Side-chain replacements in a minibinder against PAI 1

The target is protease synthase and sporulation negative regulatory protein PAI 1 from Enterobacteriaceae, or possibly one domain of it. Its binding site combines helices, strands and loops.

Target sequence: MNLTIRYAVPADTPTLQTLGKSSYYHHFKELWDCPVELRQFIDSEYAPDQLENSLNDPSVTWLIAESDKPVGFAKISWDRPVSGGNHSGALLNKLYFAPGETGKGYGRILFEKAIEIARHKEQHFFWLQVLKGNDSGRRFYESLGMQHLADEEFTTPKQKSVLHVFGKCI

Starting minibinder, 71 residues: SFAREFYEALRRFLDSEDEEEAEKAFAVFYRLYREYVRRNGLQESPHGMLSKKQWEEILEEVAEILEEEEQ

Modelled complex:
């Protein structure tokens, strides 16, 4: 039950790669039609050079949630224009937990820490995107007071999808 | 040209019936796609998917360039 949240540093690249690949695959594989597209996305998104670049980017912050070990992470980007709106603010790019680490109240703790940091960075709006088929994620963010702002259609060469855009003033 | 490489990689991926070949073609396509995104300062989806608008813009640009190359 004791969860600690800390900033990630470049030395955390292997941890983020492991957590990122396993969590994404576990939670989202059923929402992808093409395994080739899924594999390339995961490998690109969590490639060591991509992680190291973003860990060194002052416009981006990564957080690691730890119990007895790293169990989850978040990525936030600062001062981002909101998709489908006139707002700008903190974009929660990622908020994911390892397989078996959901349903323990950790998500709320990590989300609330991200909000706290966003306020300290003088962000006045907090927003995110939820893949339509991710009903548990949608309900989670609704329970935290996030409001539906818009839908955006997305496509890959072999798939069309919808992202729900959520946000709130902070 | 970027447009020719982009179109050919996309067609090769869409036409492939073998997963190994599909993987190779998609890797080329994805590299070109990421370069386009970087050059144009586009905001990426959290799931790596193209927005409908981005997709249409890329395809329109590629088509225009290829038409010009046929002159």
């Amino acid at each position: 039950m004791n969860l600690t949240i800390r900033y990630a540093v470049p030395a955390d690249t292997p941890t983020l790669q492991t957590l990122g690949k396993s969590s994404y695959y576990h939670h989202f594989k059923e929402l992808w039609d093409c395994p080739v597209e899924l594999r390339q996305f995961i490998d690109s998104e969590y490639a060591p050079d991509q992680l190291e670049n973003s860990l060194n980017d002052p416009s981006v912050t990564w957080l690691i949630a730890e119990s007895d070990k790293p169990v989850g992470f978040a990525k936030i980007s600062w001062d981002r224009p909101v998709s489908g709106g006139n707002h700008s603010g903190a974009l929660l790019n990622k908020l994911y937990f390892a397989p078996g680490e959901t349903g323990k109240g950790y998500g709320r703790i990590l989300f609330e820490k991200a909000i706290e940091i966003a306020r300290h960075k003088e962000q006045h709006f907090f927003w995110l995107q939820v893949l339509k088929g991710n009903d548990s994620g949608r309900r989670f963010y609704e329970s935290l007071g996030m409001q539906h702002l818009a839908d955006e259609e997305f496509t890959t060469p072999k798939q069309k999808s919808v992202l729900h855009v959520f946000g709130k003033c902070i | 040209s970027f447009a020719r490489e982009f179109y050919e990689a996309l067609r090769r991926f869409l036409d492939s019936e073998d997963e190994e070949e599909a993987e190779k073609a998609f890797a080329v396509f994805y590299r070109l796609y990421r370069e386009y995104v970087r050059r144009n300062g586009l905001q990426e989806s959290p799931h790596g998917m193209l927005s409908k608008k981005q997709w249409e813009e890329i395809l329109e640009e590629v088509a225009e360039i290829l038409e010009e190359e046929e002159q």

The binder's first two helices meet target V36, E37, Q40 and the loop residues P157 and K158. A binder loop reaches target Y24, F28 and Q129, then follows the target strand around F154 into the third helix. Every structure and effect on binding described here is computed rather than measured. Each step alters the parent sequence, meaning the best design so far.

The first step, L14F in the first helix, is predicted to be harmless. Phenylalanine rests against target P157 and K158 just as leucine does, so the ring finds no new partner. The parent keeps leucine.

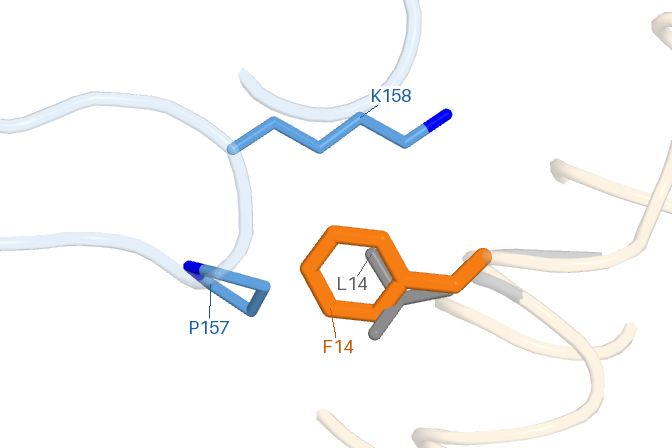
L14F is shown with the old side chain in gray, the new one in orange, and target P157 and K158 in blue. These views use one predicted model apiece and draw its polar contacts as dashes; some don't hold up in repeat predictions, and the text doesn't count them.

The loop replacement L50M leaves the design about as likely to bind, by the model, and is not kept. Leucine's packing against target T155 disappears, but the backbone hydrogen bond to that residue survives, suggesting that the main chain matters more here.

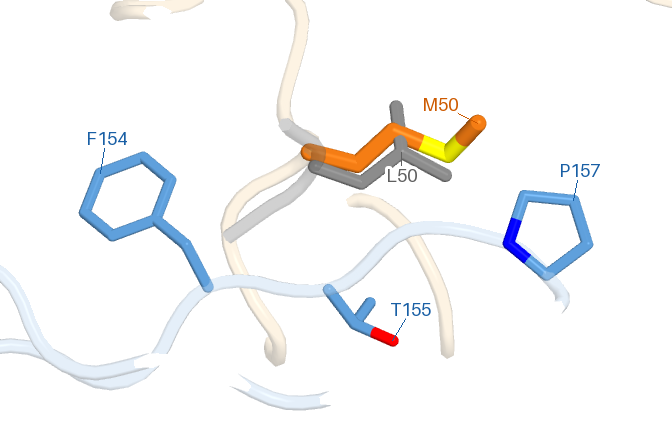
L50M is shown with target F154, T155 and P157.

Together, F26Y in the second helix and W55Y in the third are predicted to be helpful. Y26 retains the contacts with target V36, E37, Q40 and P157, while Y55 keeps target T155 and loses P157. A hydroxyl may suit the partly polar surroundings of position 26, but the contacts neither explain the gain nor assign it to one replacement. Both enter the parent sequence.

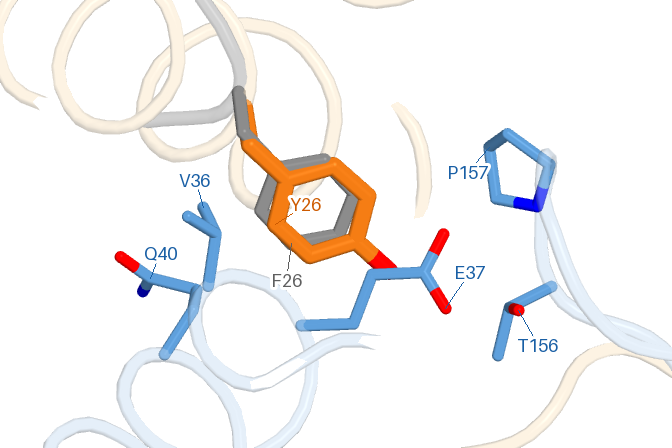
F26Y is shown with target V36, E37, Q40, T156 and P157.

Combining A22R, P46E and S51Q makes no appreciable difference to predicted binding. In the second helix, R22 only grazes target V36, as alanine does. In the loop, E46 trades proline's packing against target Q129 for hydrogen bonds to target N93 and, through its backbone, Q129. Q51 stays against target F154 and adds a hydrogen bond to S83, while binder E19 loses its salt bridge to target R39. The added polar contacts bring no net benefit, and the parent stands.

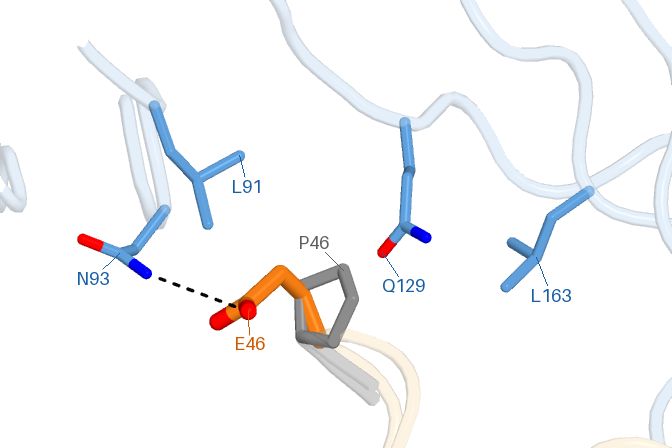
P46E is shown with target L91, N93, Q129 and L163.

With F13L, A22L and M49S, the design is far less likely to bind, by the model, and all three are discarded. In the first helix, F13 spans target V36, E37, P157 and K158, whereas leucine reaches only the last two. In the loop, serine keeps target F154 and adds T155 but gives up methionine's contacts with W32, T156 and S161. L22 makes little contact. Lost hydrophobic coverage is a plausible cause, though no single replacement can be blamed.

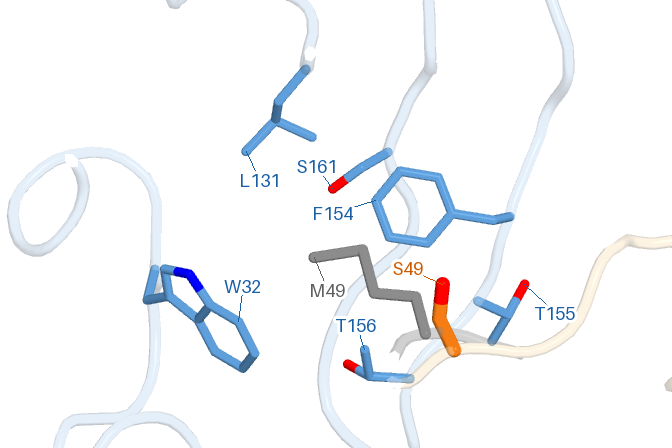
M49S is shown with target W32, L131, F154, T155, T156 and S161.

E23S, in the second helix, is predicted to be harmless. Serine gives up both the packing against target V36 and the salt bridge to R39, so these appear dispensable, perhaps because binder E19 also pairs with that arginine. The parent retains glutamate.

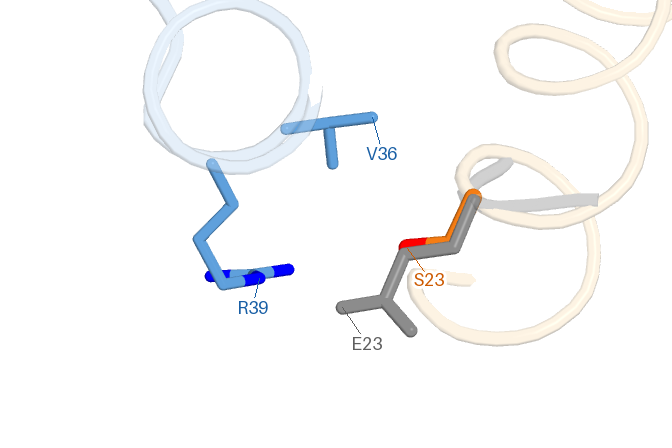
E23S is shown with target V36 and R39.

The next step, A22F, is predicted to be very harmful and is dropped. Alanine only brushes target V36, and the variant cannot be placed reliably on the target. Since arginine is tolerated here in combination, size alone is an unlikely explanation. A rigid ring may fail to fit where a flexible chain can bend away.

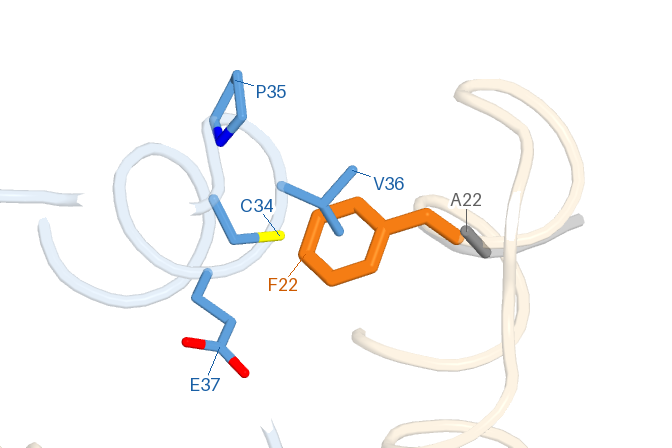
A22F is laid onto the parent's pose beside target C34, P35, V36 and E37.

Y30S makes binding far less likely, by the model. In the parent, this second-helix tyrosine lies against target Q40 and S44, while the variant has no dependable bound arrangement. Serine is probably too short to cover that stretch of target helix, and tyrosine stays.

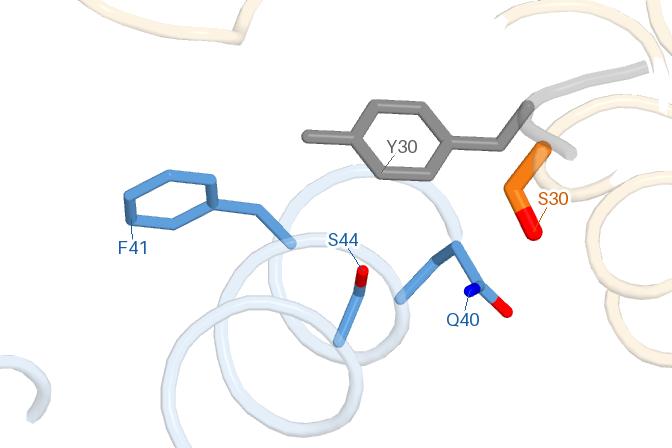
Y30S is laid onto the parent's pose beside target Q40, F41 and S44.

The adjacent loop replacements H47A and G48M are predicted to be strongly harmful. Histidine hydrogen-bonds to target Y24 and nestles among Y24, F28 and L131. Alanine instead touches target L163 and makes a backbone hydrogen bond to Q129. Methionine reaches target F41 and E45, where glycine makes little contact, but binder S45 and S51 both lose target F154. Either removal of the polar ring or loss of glycine's flexibility could be responsible. Neither replacement is kept.

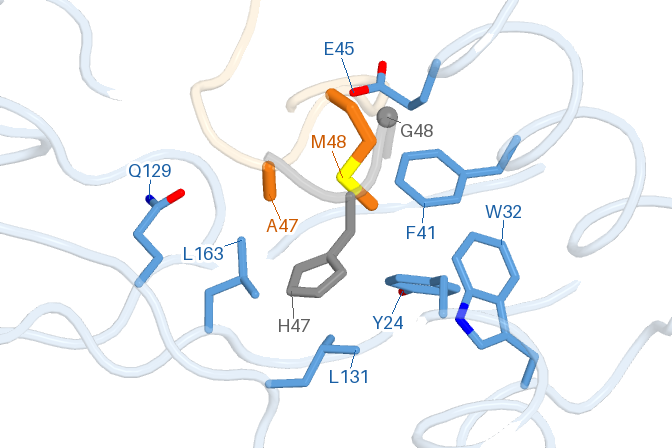
H47A and G48M are shown with target Y24, W32, F41, E45, Q129, L131 and L163.

Y26T leaves the design much less likely to bind, by the model. Threonine still meets target V36 and Q40 but not E37 or P157, and binder Y30 loses target S44. Both phenylalanine and tyrosine bridge the target's helix and loop from here, suggesting that the reach of a ring matters more than a hydroxyl alone. The parent keeps Y26.

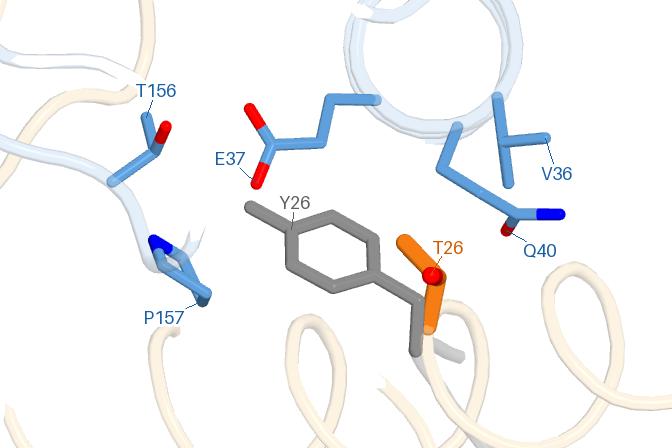
Y26T is shown with target V36, E37, Q40, T156 and P157.

In the loop, P46S is predicted to be helpful and joins the parent sequence. Proline only leans against target Q129, whereas serine hydrogen-bonds to it through both backbone and side chain. Elsewhere, binder F13 gains target C34, binder Q43 bonds to target R80, and binder Y55 regains target P157. Removing proline frees a backbone amide, but the earlier E46 variant also bonds through its backbone without a net gain, so the small hydroxyl side chain may contribute.

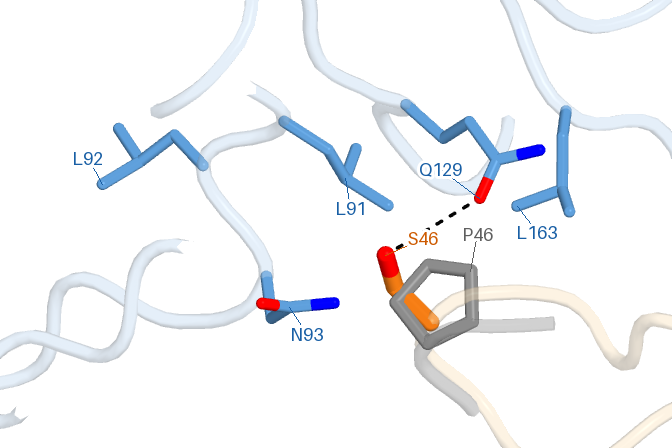
P46S is shown with target L91, L92, N93, Q129 and L163.

Pairing E19N with L50Y is predicted to be very harmful, and the parent is unchanged. In the second helix, N19 exchanges the salt bridge to target R39 for contacts with P35 and the backbone of D33. Y50 loses the backbone hydrogen bond to target T155, and the binder shifts on the target. Earlier steps tolerate losing the E19 bridge, which points tentatively to disrupted strand pairing, although neither replacement is tested alone.

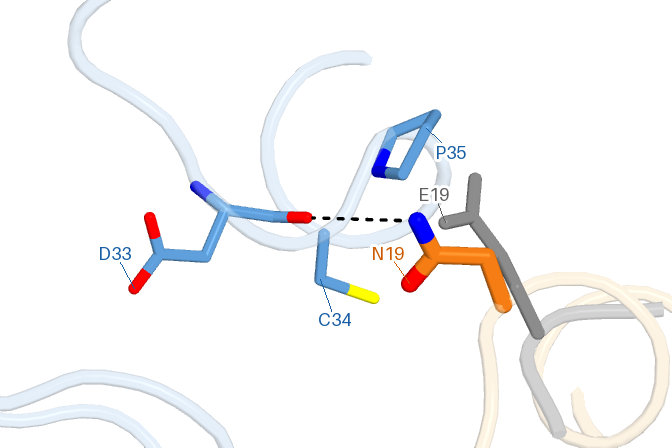
E19N is shown with target D33, C34 and P35, with the parent binder laid onto the new pose.

V28I is predicted to be harmless but is not carried forward. Neither valine nor isoleucine makes a lasting target contact from this second-helix position, consistent with the neutral result.

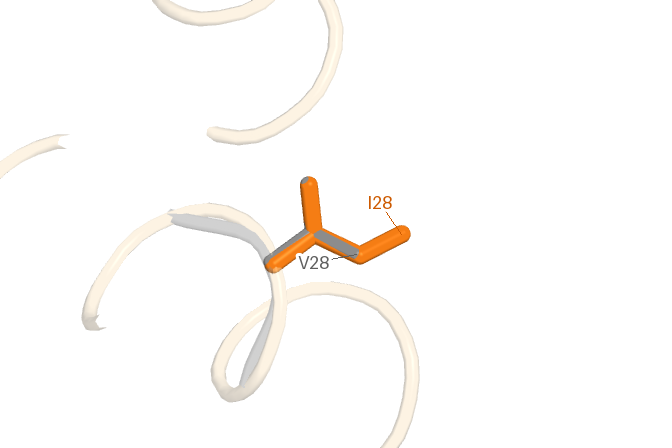
V28I is shown with no target residue near enough to draw.

With R12K, Y33K and S51R, the design is more likely to bind, by the model, and all three pass into the parent sequence. Positions 12 and 33, in the first and second helices, have no persistent target contact before or after. R51 remains against target F154 and adds a salt bridge to E152. That charge pairing is the most visible explanation, though indirect effects of the lysines are possible.

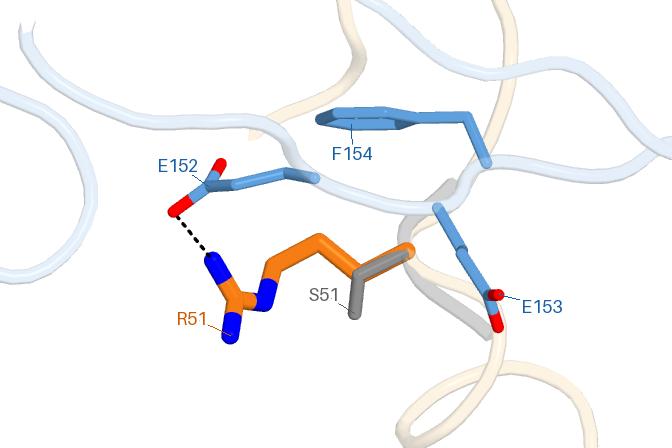
S51R is shown with target E152, E153 and F154.

At the same loop position, R51I is predicted to be harmful, so arginine stays. Isoleucine preserves packing against target F154 but cannot pair with E152, and binder K52 loses its salt bridge to target E153. New hydrogen bonds from binder K53 and Q54 apparently do not compensate. This supports a role for positive charge beside the acidic strand.

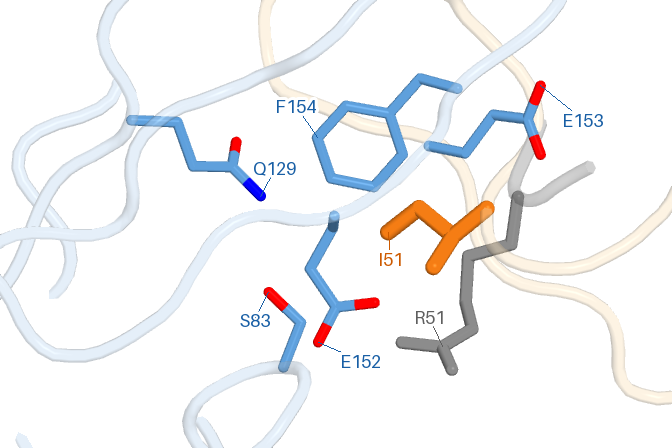
R51I is shown with target S83, Q129, E152, E153 and F154.

The combination of L10V, F13W and S46I makes binding far less likely, by the model, and is set aside. In the first helix, the shorter V10 loses target P157, as does binder L14, while W13 keeps phenylalanine's partners. I46 packs against target N93 and Q129 and retains the backbone hydrogen bond, but lacks serine's side-chain bond. Looser packing around target P157 and the missing hydroxyl may both contribute; their effects are not separated.

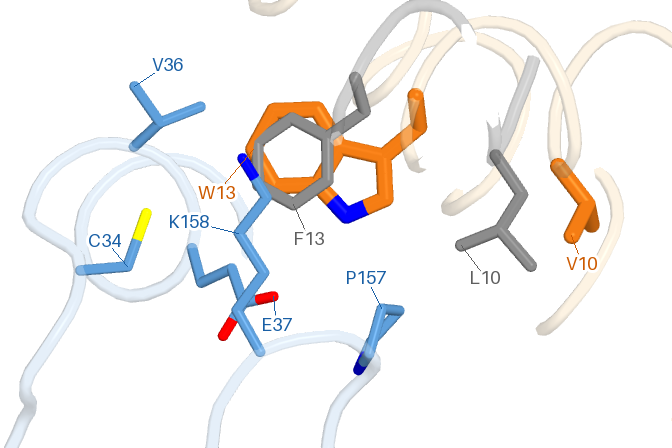
F13W and L10V are shown with target C34, V36, E37, P157 and K158.

The best design overall carries R12K, F26Y, Y33K, P46S, S51R and W55Y. Its interface is confidently predicted, and by the model it is far more likely to bind than the starting design.

Final sequence: SFAREFYEALRKFLDSEDEEEAEKAYAVFYRLKREYVRRNGLQESSHGMLRKKQYEEILEEVAEILEEEEQ

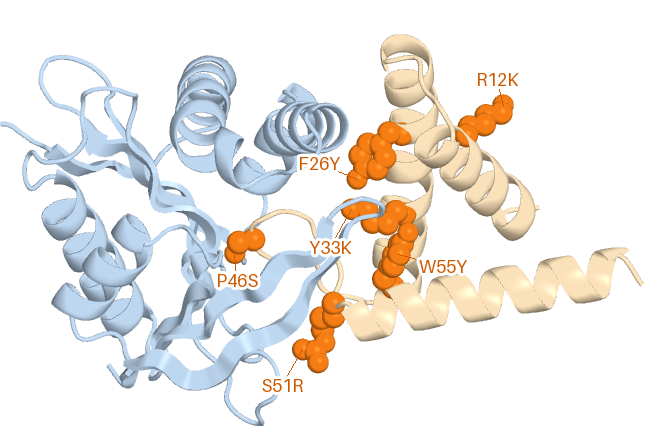
The final complex is shown with the target in pale blue, the binder in pale orange, and side chains that differ from the start as orange spheres.

Against this target, the predictions favor aromatic side chains at binder positions 13 and 26, spanning target V36, E37 and P157, and tyrosine at 30 against target Q40 and S44. In the binder loop, they favor serine at 46 for hydrogen bonding to target Q129 and arginine at 51 beside target E152. Evidence from combined replacements also supports keeping L10 against target P157, H47 and its neighboring glycine near target Y24 and F28, M49 between target W32 and F154, and the backbone pairing of position 50 with target T155. The predictions disfavor small side chains at 26 or 30, a rigid ring at 22, and a hydrophobic replacement for the charge at 51.